# Reading a minibinder interface on an ester cyclase

The target is an ester cyclase from an unclassified Paenibacillus, possibly one domain of that protein. Its binding site combines a helical face, a largely hydrophobic patch of sheet and a strand edge open to backbone pairing.

Target sequence: MQKEPMIGPSGYLSIIHMMRSGFSDIQWTVKELVAEGDLIAAHFVMKGTQDGEFLGFPPTSKKIEVKAMNFYRISNGQIIEEYGQPDMLGLLQQIGAIPKA

Starting minibinder, 77 residues: GEKVRYYTRKEAKEFAKKNGVDAVDLDDLEEALEEIMKKLSSPGYSLEERALLVAALMFYMNLDESDDEEVKVIIRN

This is the structural model for those sequences.
């Protein structure tokens, strides 16, 4: 199954809803932005408490704090690249879904 | 060069509102995201202004965060 890149407002809204369904108190704390040319990179942290089912895992009441980066490239009046890279391994380890290394 | 700016959540949201984008609840959020993304791609904005729009986007994802939260913006020409 192909992974679809998250682009545009509907992609953002889908990610927000997914995260809030598992972590109703989720917060995205932006640490810094770097802007150069047609590129903007955002470094942020996601914090929350797993009070709902997430990716098939039942609620654990455990807290997460994971780093993430979003990447935006803009060309000819359009966003032509948008990537999000959250630390999903760290998230799954923090909720106890997989063992710590 | 490199220029470093610090913007508060209030400042980023005020810039977005000046440019026709405001979100105060989840019903507004999709429209605000749509408008920010459209403006981010539009000509006529400086690199710093585009960074500020991205900051507003990220701040709108948090509907209950303090207006005093800051983001560091590094701008390179």
């Amino acid at each position: 199954m192909q992974k679809e890149p998250m682009i545009g407002p509907s992609g953002y809204l889908s990610i927000i809803h997914m995260m809030r369904s598992g972590f109703s108190d989720i917060q995205w704390t932006v640490k810094e932005l770097v802007a150069e040319g047609d590129l903007i990179a955002a470094h942020f942290v996601m914090k929350g408490t797993q009070d709902g089912e997430f990716l098939g895992f039942p609620p654990t009441s455990k807290k997460i704090e994971v780093k993430a980066m979003n990447f935006y490239r803009i060309s000819n009046g359009q966003i032509i690249e948008e990537y999000g890279q959250p630390d999903m391994l760290g998230l799954l380890q923090q909720i106890g879904a997989i063992p710590k290394a | 060069g490199e220029k470093v700016r610090y913007y508060t959540r209030k400042e980023a949201k005020e810039f977005a509102k000046k440019n026709g984008v405001d979100a105060v609840d989840l019903d507004d959020l999709e429209e605000a995201l749509e408008e920010i993304m459209k403006k981010l791609s539009s000509p006529g904005y400086s690199l710093e202004e585009r960074a500020l729009l991205v900051a507003a986007l990220m701040f709108y994802m948090n509907l209950d965060e303090s207006d005093d939260e800051e983001v560091k913006v590094i701008i390179r020409n």

The binder's third helix lies against target P9 and L13, its fourth helix covers the sheet, and its second strand pairs with target L33 and A35. All structures and changes in binding described here are computed, and none is confirmed by measurement. Each round makes substitutions in the template, meaning the best design so far.

## Round 1: L47I

Should L47I be a priority when choosing binders to make?

Prediction: No particular reason; binding is about unchanged. In the fourth helix, leucine rests on target A35 and E36, while isoleucine keeps A35 and trades E36 for G37. The two similarly sized side chains seem to do comparable work, and the template keeps leucine.

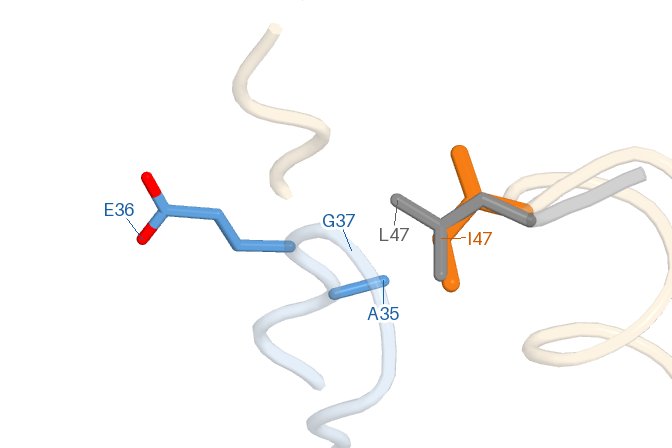
L47I near target A35, E36 and G37, with the old side chain gray, the new one orange and target residues blue. Throughout, dashed lines are the polar contacts of just the one model drawn; a bond that most other predictions lack is treated as absent in the text.

## Round 2: L33W

Does L33W weaken or strengthen the binder's grip?

Prediction: Neither, so it is not adopted. In the third helix, tryptophan extends leucine's contact with target P9 to G8 and Y12. Binder S41 meanwhile loses contacts with target Q78 and I79, so gains and losses may cancel.

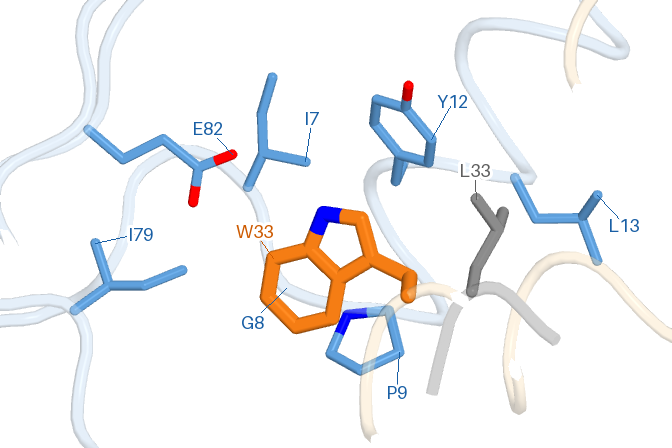
L33W near target G8, P9 and Y12.

## Round 3: E34D

How does E34D stack up against the template on binding?

Prediction: Roughly level, and glutamate stays. Both acidic side chains reach target P9 from the third helix, suggesting that this contact does not need glutamate's extra length.

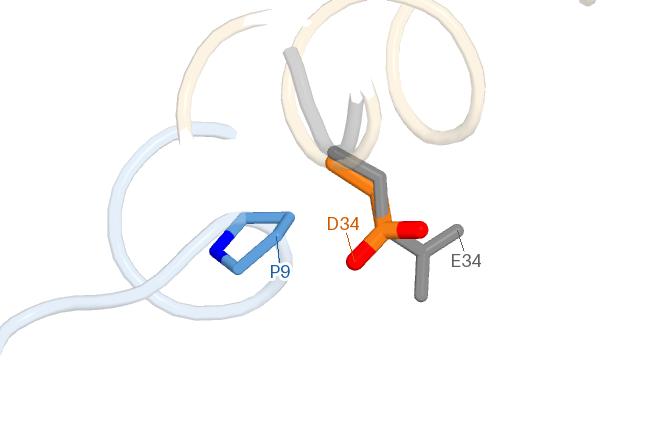
E34D beside target P9.

## Round 4: L29I

Is L29I worth prioritizing?

Prediction: Not especially; binding is much the same, and leucine stays. This third-helix leucine lies against target L13, whereas isoleucine only grazes L13 and R20. The original contact probably contributes little.

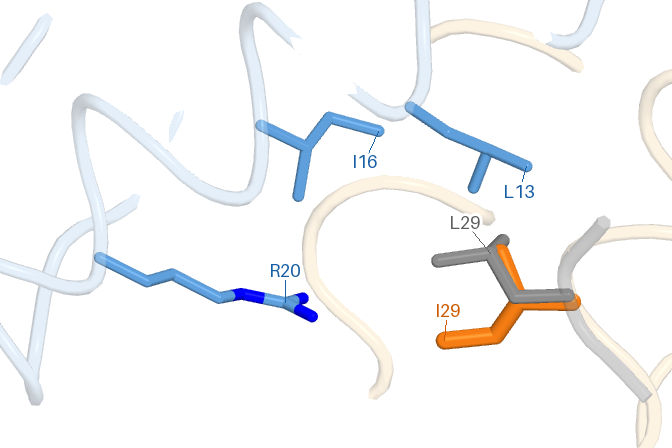
L29I near target L13, I16 and R20.

## Round 5: L40R

Does L40R loosen or tighten the grip?

Prediction: It loosens it and is dropped. Leucine, in the third helix, sits at the fringe of target I40, I74 and I79. Arginine reaches target Y72, but placing a charge among these nonpolar groups may cost more than the contact returns.

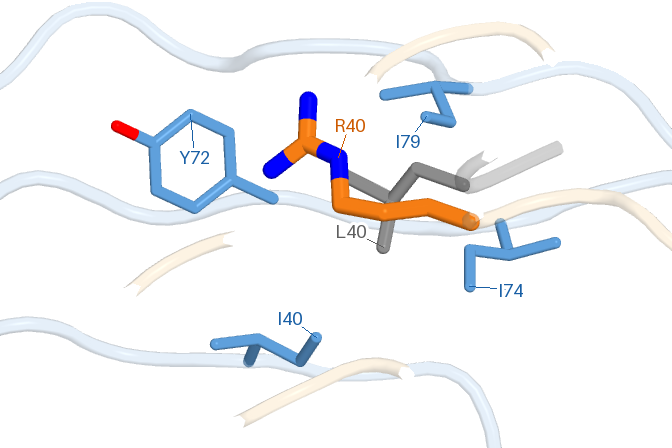
L40R among target I40, Y72, I74 and I79.

## Round 6: M58F

Where does M58F stand against the template?

Prediction: Ahead of it, becoming the new template. From the fourth helix, methionine meets target V30 and F44; phenylalanine keeps both and adds A42. A broad, rigid ring plausibly fills this hydrophobic patch better than a flexible chain.

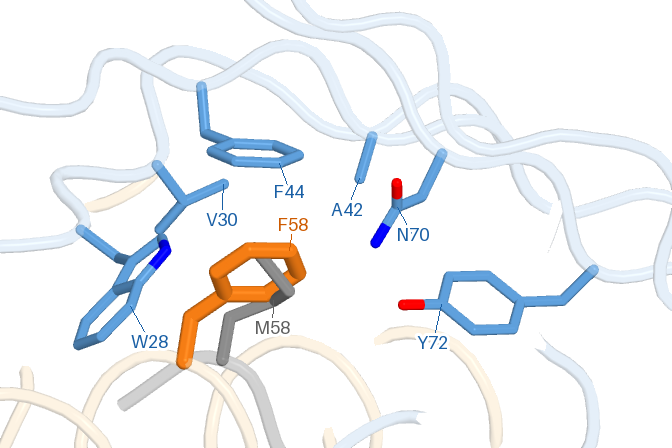
M58F near target V30, A42 and F44.

## Round 7: S41Y, Y45G, V71I

Should a binder with S41Y, Y45G and V71I take priority?

Prediction: Yes; binding rises, and all three enter the template. In the third helix, serine touches target Q78 and I79. Tyrosine spans target G8, P9 and I79 and hydrogen-bonds to E82, while its backbone bonds to Q78.

In the binder's loop, Y45 has no lasting contact and glycine just brushes target G77. On the binder's strand, V71I keeps target V30 but gives up E32 and L33. Elsewhere, binder E30 gains a hydrogen bond to target H17 and a salt bridge to R20, and binder L40 pairs backbones with target I79. The new tyrosine is an attractive explanation, but the credit belongs to the set.

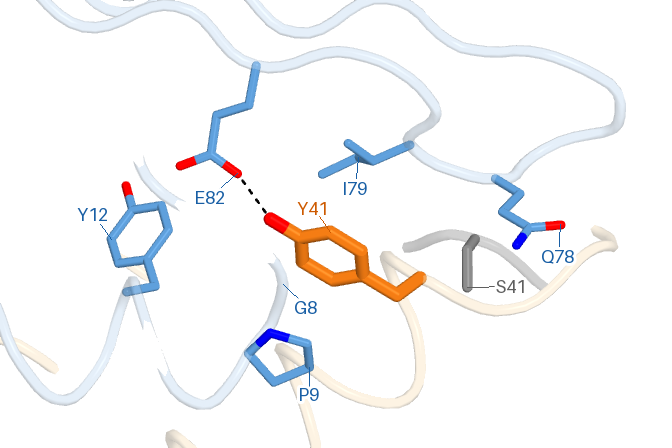
S41Y near target G8, P9, I79 and E82, with the old binder laid onto the new pose.

## Round 8: R50A, K72R, I74M

Do R50A, K72R and I74M together weaken or strengthen the grip?

Prediction: They weaken it and are set aside. In the fourth helix, R50 hydrogen-bonds to the backbone of target G77; alanine cannot, and touches target I74 instead. Both strand substitutions preserve their backbone pairing. The lost arginine bond is therefore a likely cause, though it is not tested alone.

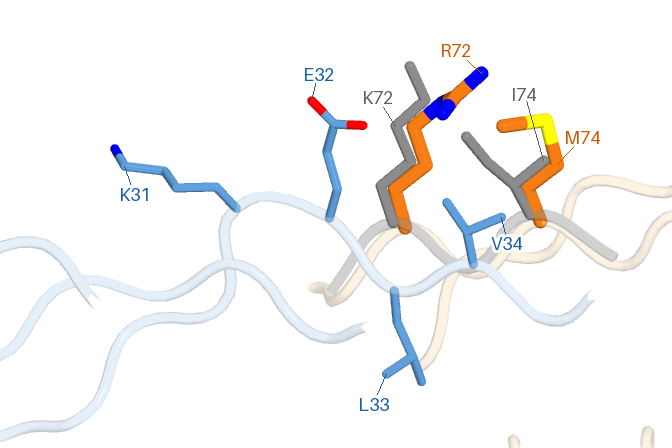
I74M and K72R beside target K31, E32, L33 and V34.

## Round 9: L47I

How does L47I compare with the current template?

Prediction: Roughly level, so leucine remains. Isoleucine exchanges target A35 and E36 for D38 while retaining I40 and I74. Keeping those hydrophobic partners may be enough.

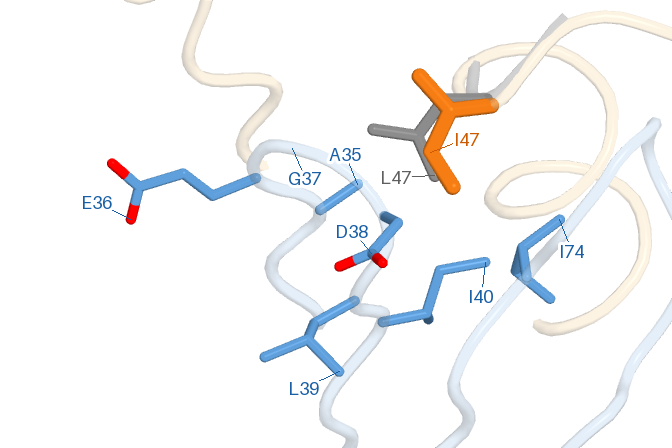
L47I near target A35, D38, I40 and I74.

## Round 10: S42Y

Does S42Y deserve priority?

Prediction: No; binding falls sharply, and serine stays. At this loop position, both residues only skim target G77 and Q78. The contacts do not explain so large a loss.

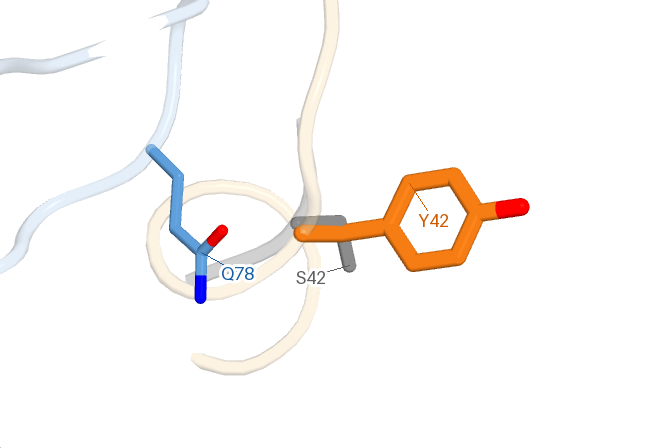
S42Y beside target Q78.

## Round 11: P43N, L47I, L63P

Is the grip stronger or weaker with P43N, L47I and L63P?

Prediction: Far weaker, and the template stands. Binder loop position 43 stays at the margin of target N76 through Q78, and L47I shifts as in round 9. In another binder loop, L63 leans on target R20, which proline hardly reaches. Since L47I alone is neutral, suspicion falls on removing one proline and adding another, which may alter the loops' shapes.

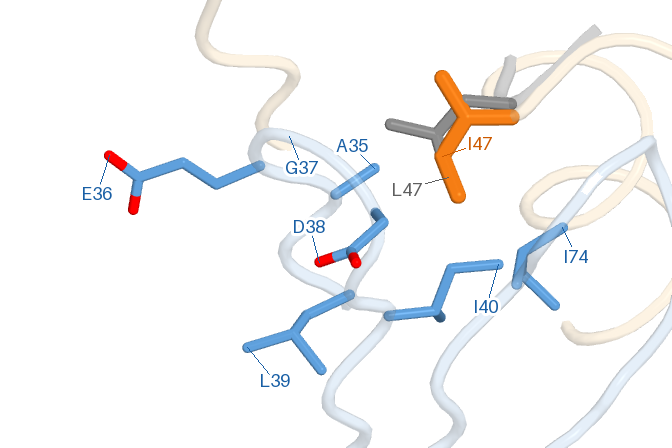
L47I near target E36, D38, I40 and I74.

## Round 12: A55F

How does A55F measure up to the template?

Prediction: Behind it, so alanine stays. This fourth-helix alanine scarcely meets target L33. Phenylalanine reaches target V30, but binder L47 loses target I74. The ring may crowd an already fitted surface.

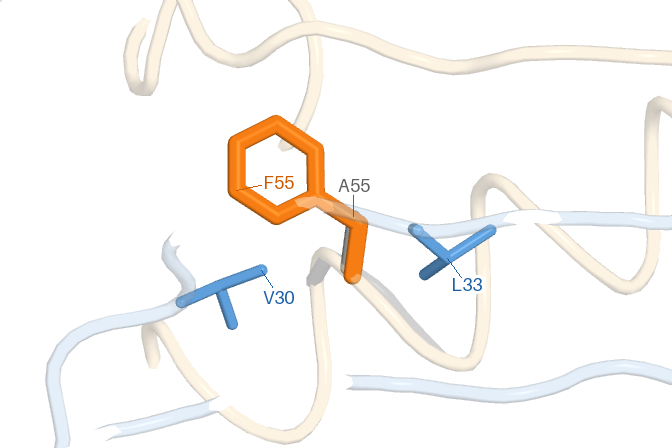
A55F near target V30 and L33.

## Round 13: Y41P, N62R, D64E

Should Y41P with N62R and D64E be prioritized?

Prediction: No; binding drops steeply, and none is kept. In the template, binder Y41 grips the surface around target P9 and E82, while binder loop residues N62 and D64 hydrogen-bond to target W28 and Q27, respectively. The variant cannot be placed reliably, so its contacts are unknown. Proline removes the aromatic ring and may disturb the helix, but any of the three could contribute.

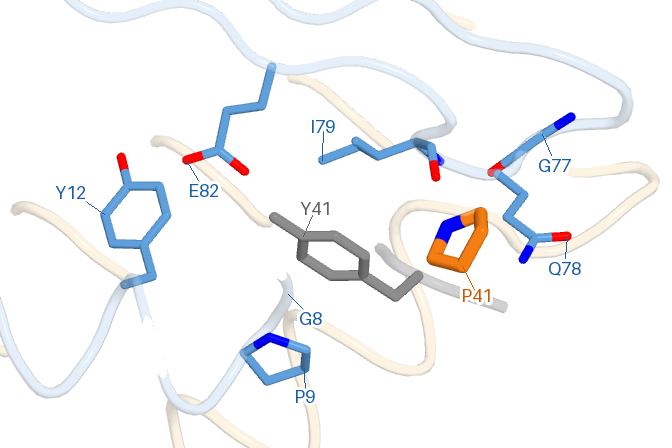
Y41P near target P9, I79 and E82, with the variant laid onto the earlier design's pose.

## Round 14: F58V

Does F58V strengthen or weaken the hold on the target?

Prediction: It weakens it greatly and is discarded. Phenylalanine contacts target W28, V30, A42 and F44, while valine reaches only V30. Together with round 6, this suggests that the patch needs bulk as well as hydrophobicity.

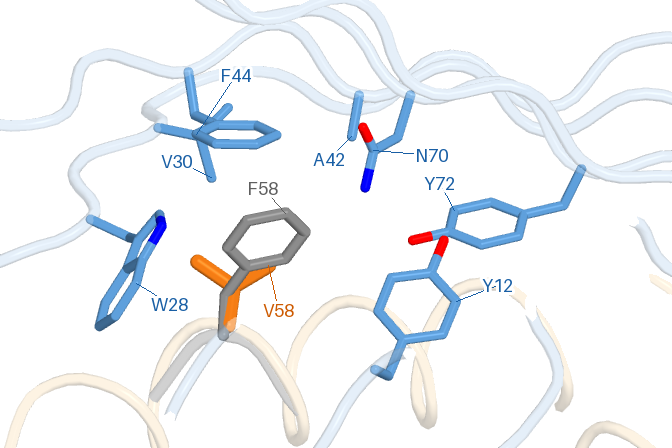
F58V near target W28, V30, A42 and F44.

## Round 15: A51L, A55D, F58E

How does the A51L, A55D and F58E variant fare against the template?

Prediction: Far behind, and it is dropped. The original fourth-helix residues face target I40, L33 and the patch around F44, respectively. No dependable structure emerges for the variant complex. Burying two acids against nonpolar surface would probably be costly, and the larger leucine might add crowding.

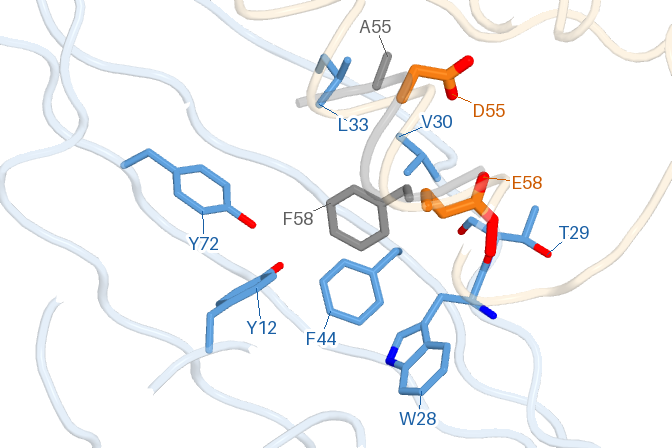
F58E and A55D with target W28, V30, L33 and F44.

## Round 16: L47K

Is L47K one to prioritize?

Prediction: No; binding falls, and leucine stays. Leucine touches target A35, E36, I40 and I74, but lysine retains only A35. Isoleucine keeps both target isoleucines and is tolerated, so this position appears to prefer a branched, nonpolar side chain.

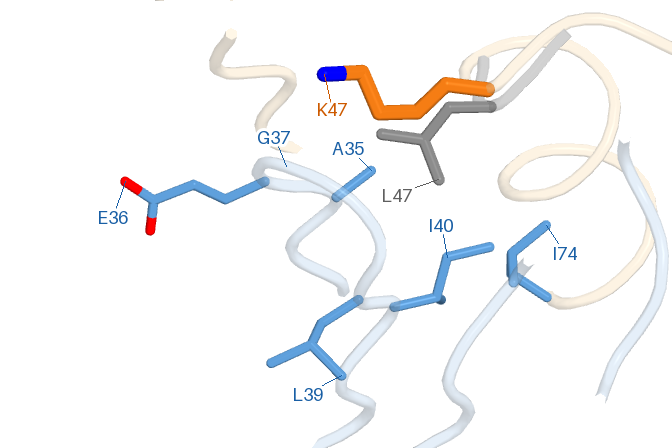
L47K near target A35, E36, I40 and I74.

## Round 17: L33M, M61F, N62H

Do L33M, M61F and N62H tighten or loosen the grip?

Prediction: They loosen it greatly and are not kept. L33M retains target I16 but loses L13. In the fourth helix, M61F retains target I16 and W28 but loses Y12 and its backbone's bond to R20. N62H still bonds to target W28 while trading Q27 for T29. Binder E30 also loses its salt bridge, so disruption around target R20 may matter, though no single substitution can be blamed.

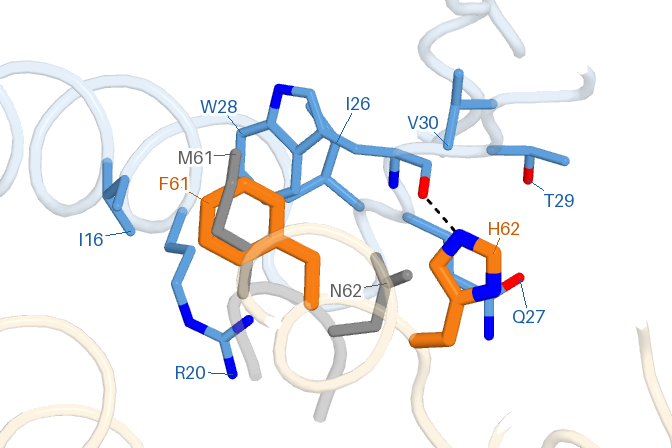
M61F and N62H near target I16, R20, Q27, W28 and T29.

## Round 18: L40V, Y41P, F58Y

Where does a variant with L40V, Y41P and F58Y rank?

Prediction: Far behind the template, which stands. Binder positions 40 and 41 give up their hydrogen bonds and their hold on target I79, settling against G77. Tyrosine at binder position 58 gains hydrogen bonds to target N70 and Y72 but loses W28. The new bonds evidently do not rescue the combination, and the effect of F58Y alone is unknown.

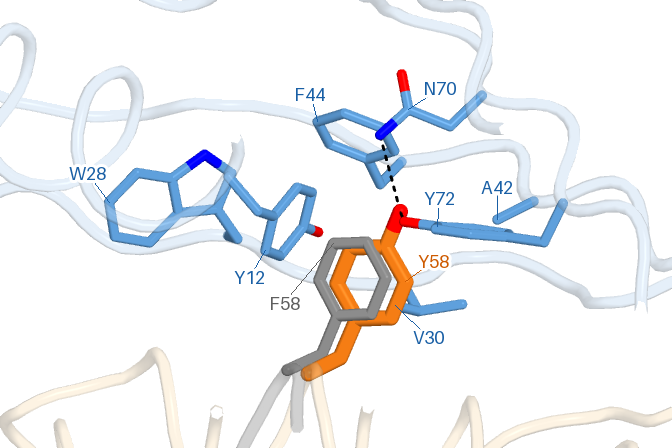
F58Y near target W28, F44, N70 and Y72.

## Round 19: E69S

Should E69S move up the list of binders to make?

Prediction: Yes; binding rises, and the variant becomes the template. This loop glutamate only brushes target T29, and serine makes no persistent contact. The contacts leave the gain unexplained.

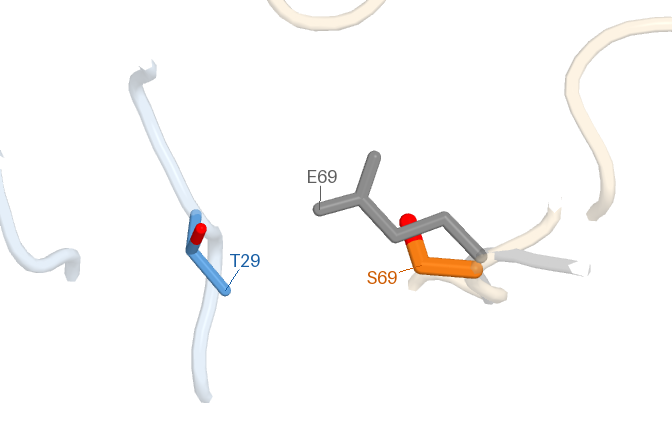
E69S near target T29.

## The resulting design

The best design overall carries S41Y, Y45G, M58F, E69S and V71I. It is predicted to bind far better than the starting design, with a confidently modelled interface.

Final sequence: GEKVRYYTRKEAKEFAKKNGVDAVDLDDLEEALEEIMKKLYSPGGSLEERALLVAALFFYMNLDESDDSEIKVIIRN

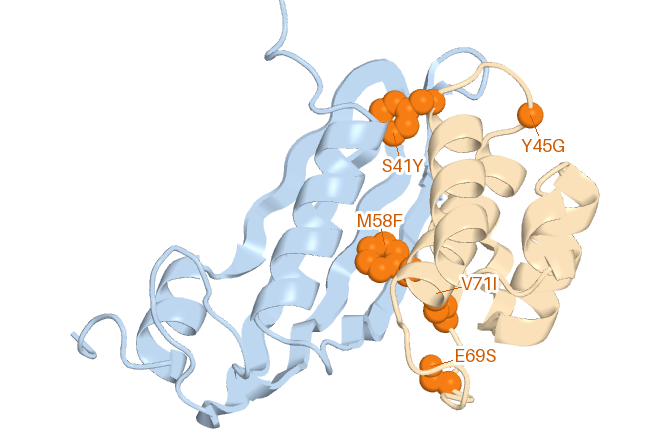
The final complex, with the target pale blue, the binder pale orange and side chains that differ from the start as orange spheres.

## What this target wants from a binder

The predictions favor a bulky nonpolar residue at binder position 58, where phenylalanine covers target W28, V30, A42 and F44, and leucine or isoleucine at binder position 47, against target I40 and I74. With evidence only from combined substitutions, they also favor binder Y41 between target P9 and E82, binder R50 bonded to target G77, and binder M61 and N62 beside target W28. In the modelled interface, the acidic binder E30 engages target H17 and R20, while binder positions 72, 74 and 76 pair with the target's strand edge through their backbones.

The predictions disfavor positive charge at binder positions 40 and 47, a small side chain at 58, and the aromatic rings tried at 42 and 55. Combinations that put proline at binder position 41 or 63, or acids on the fourth helix's hydrophobic face, are also expected to weaken binding greatly.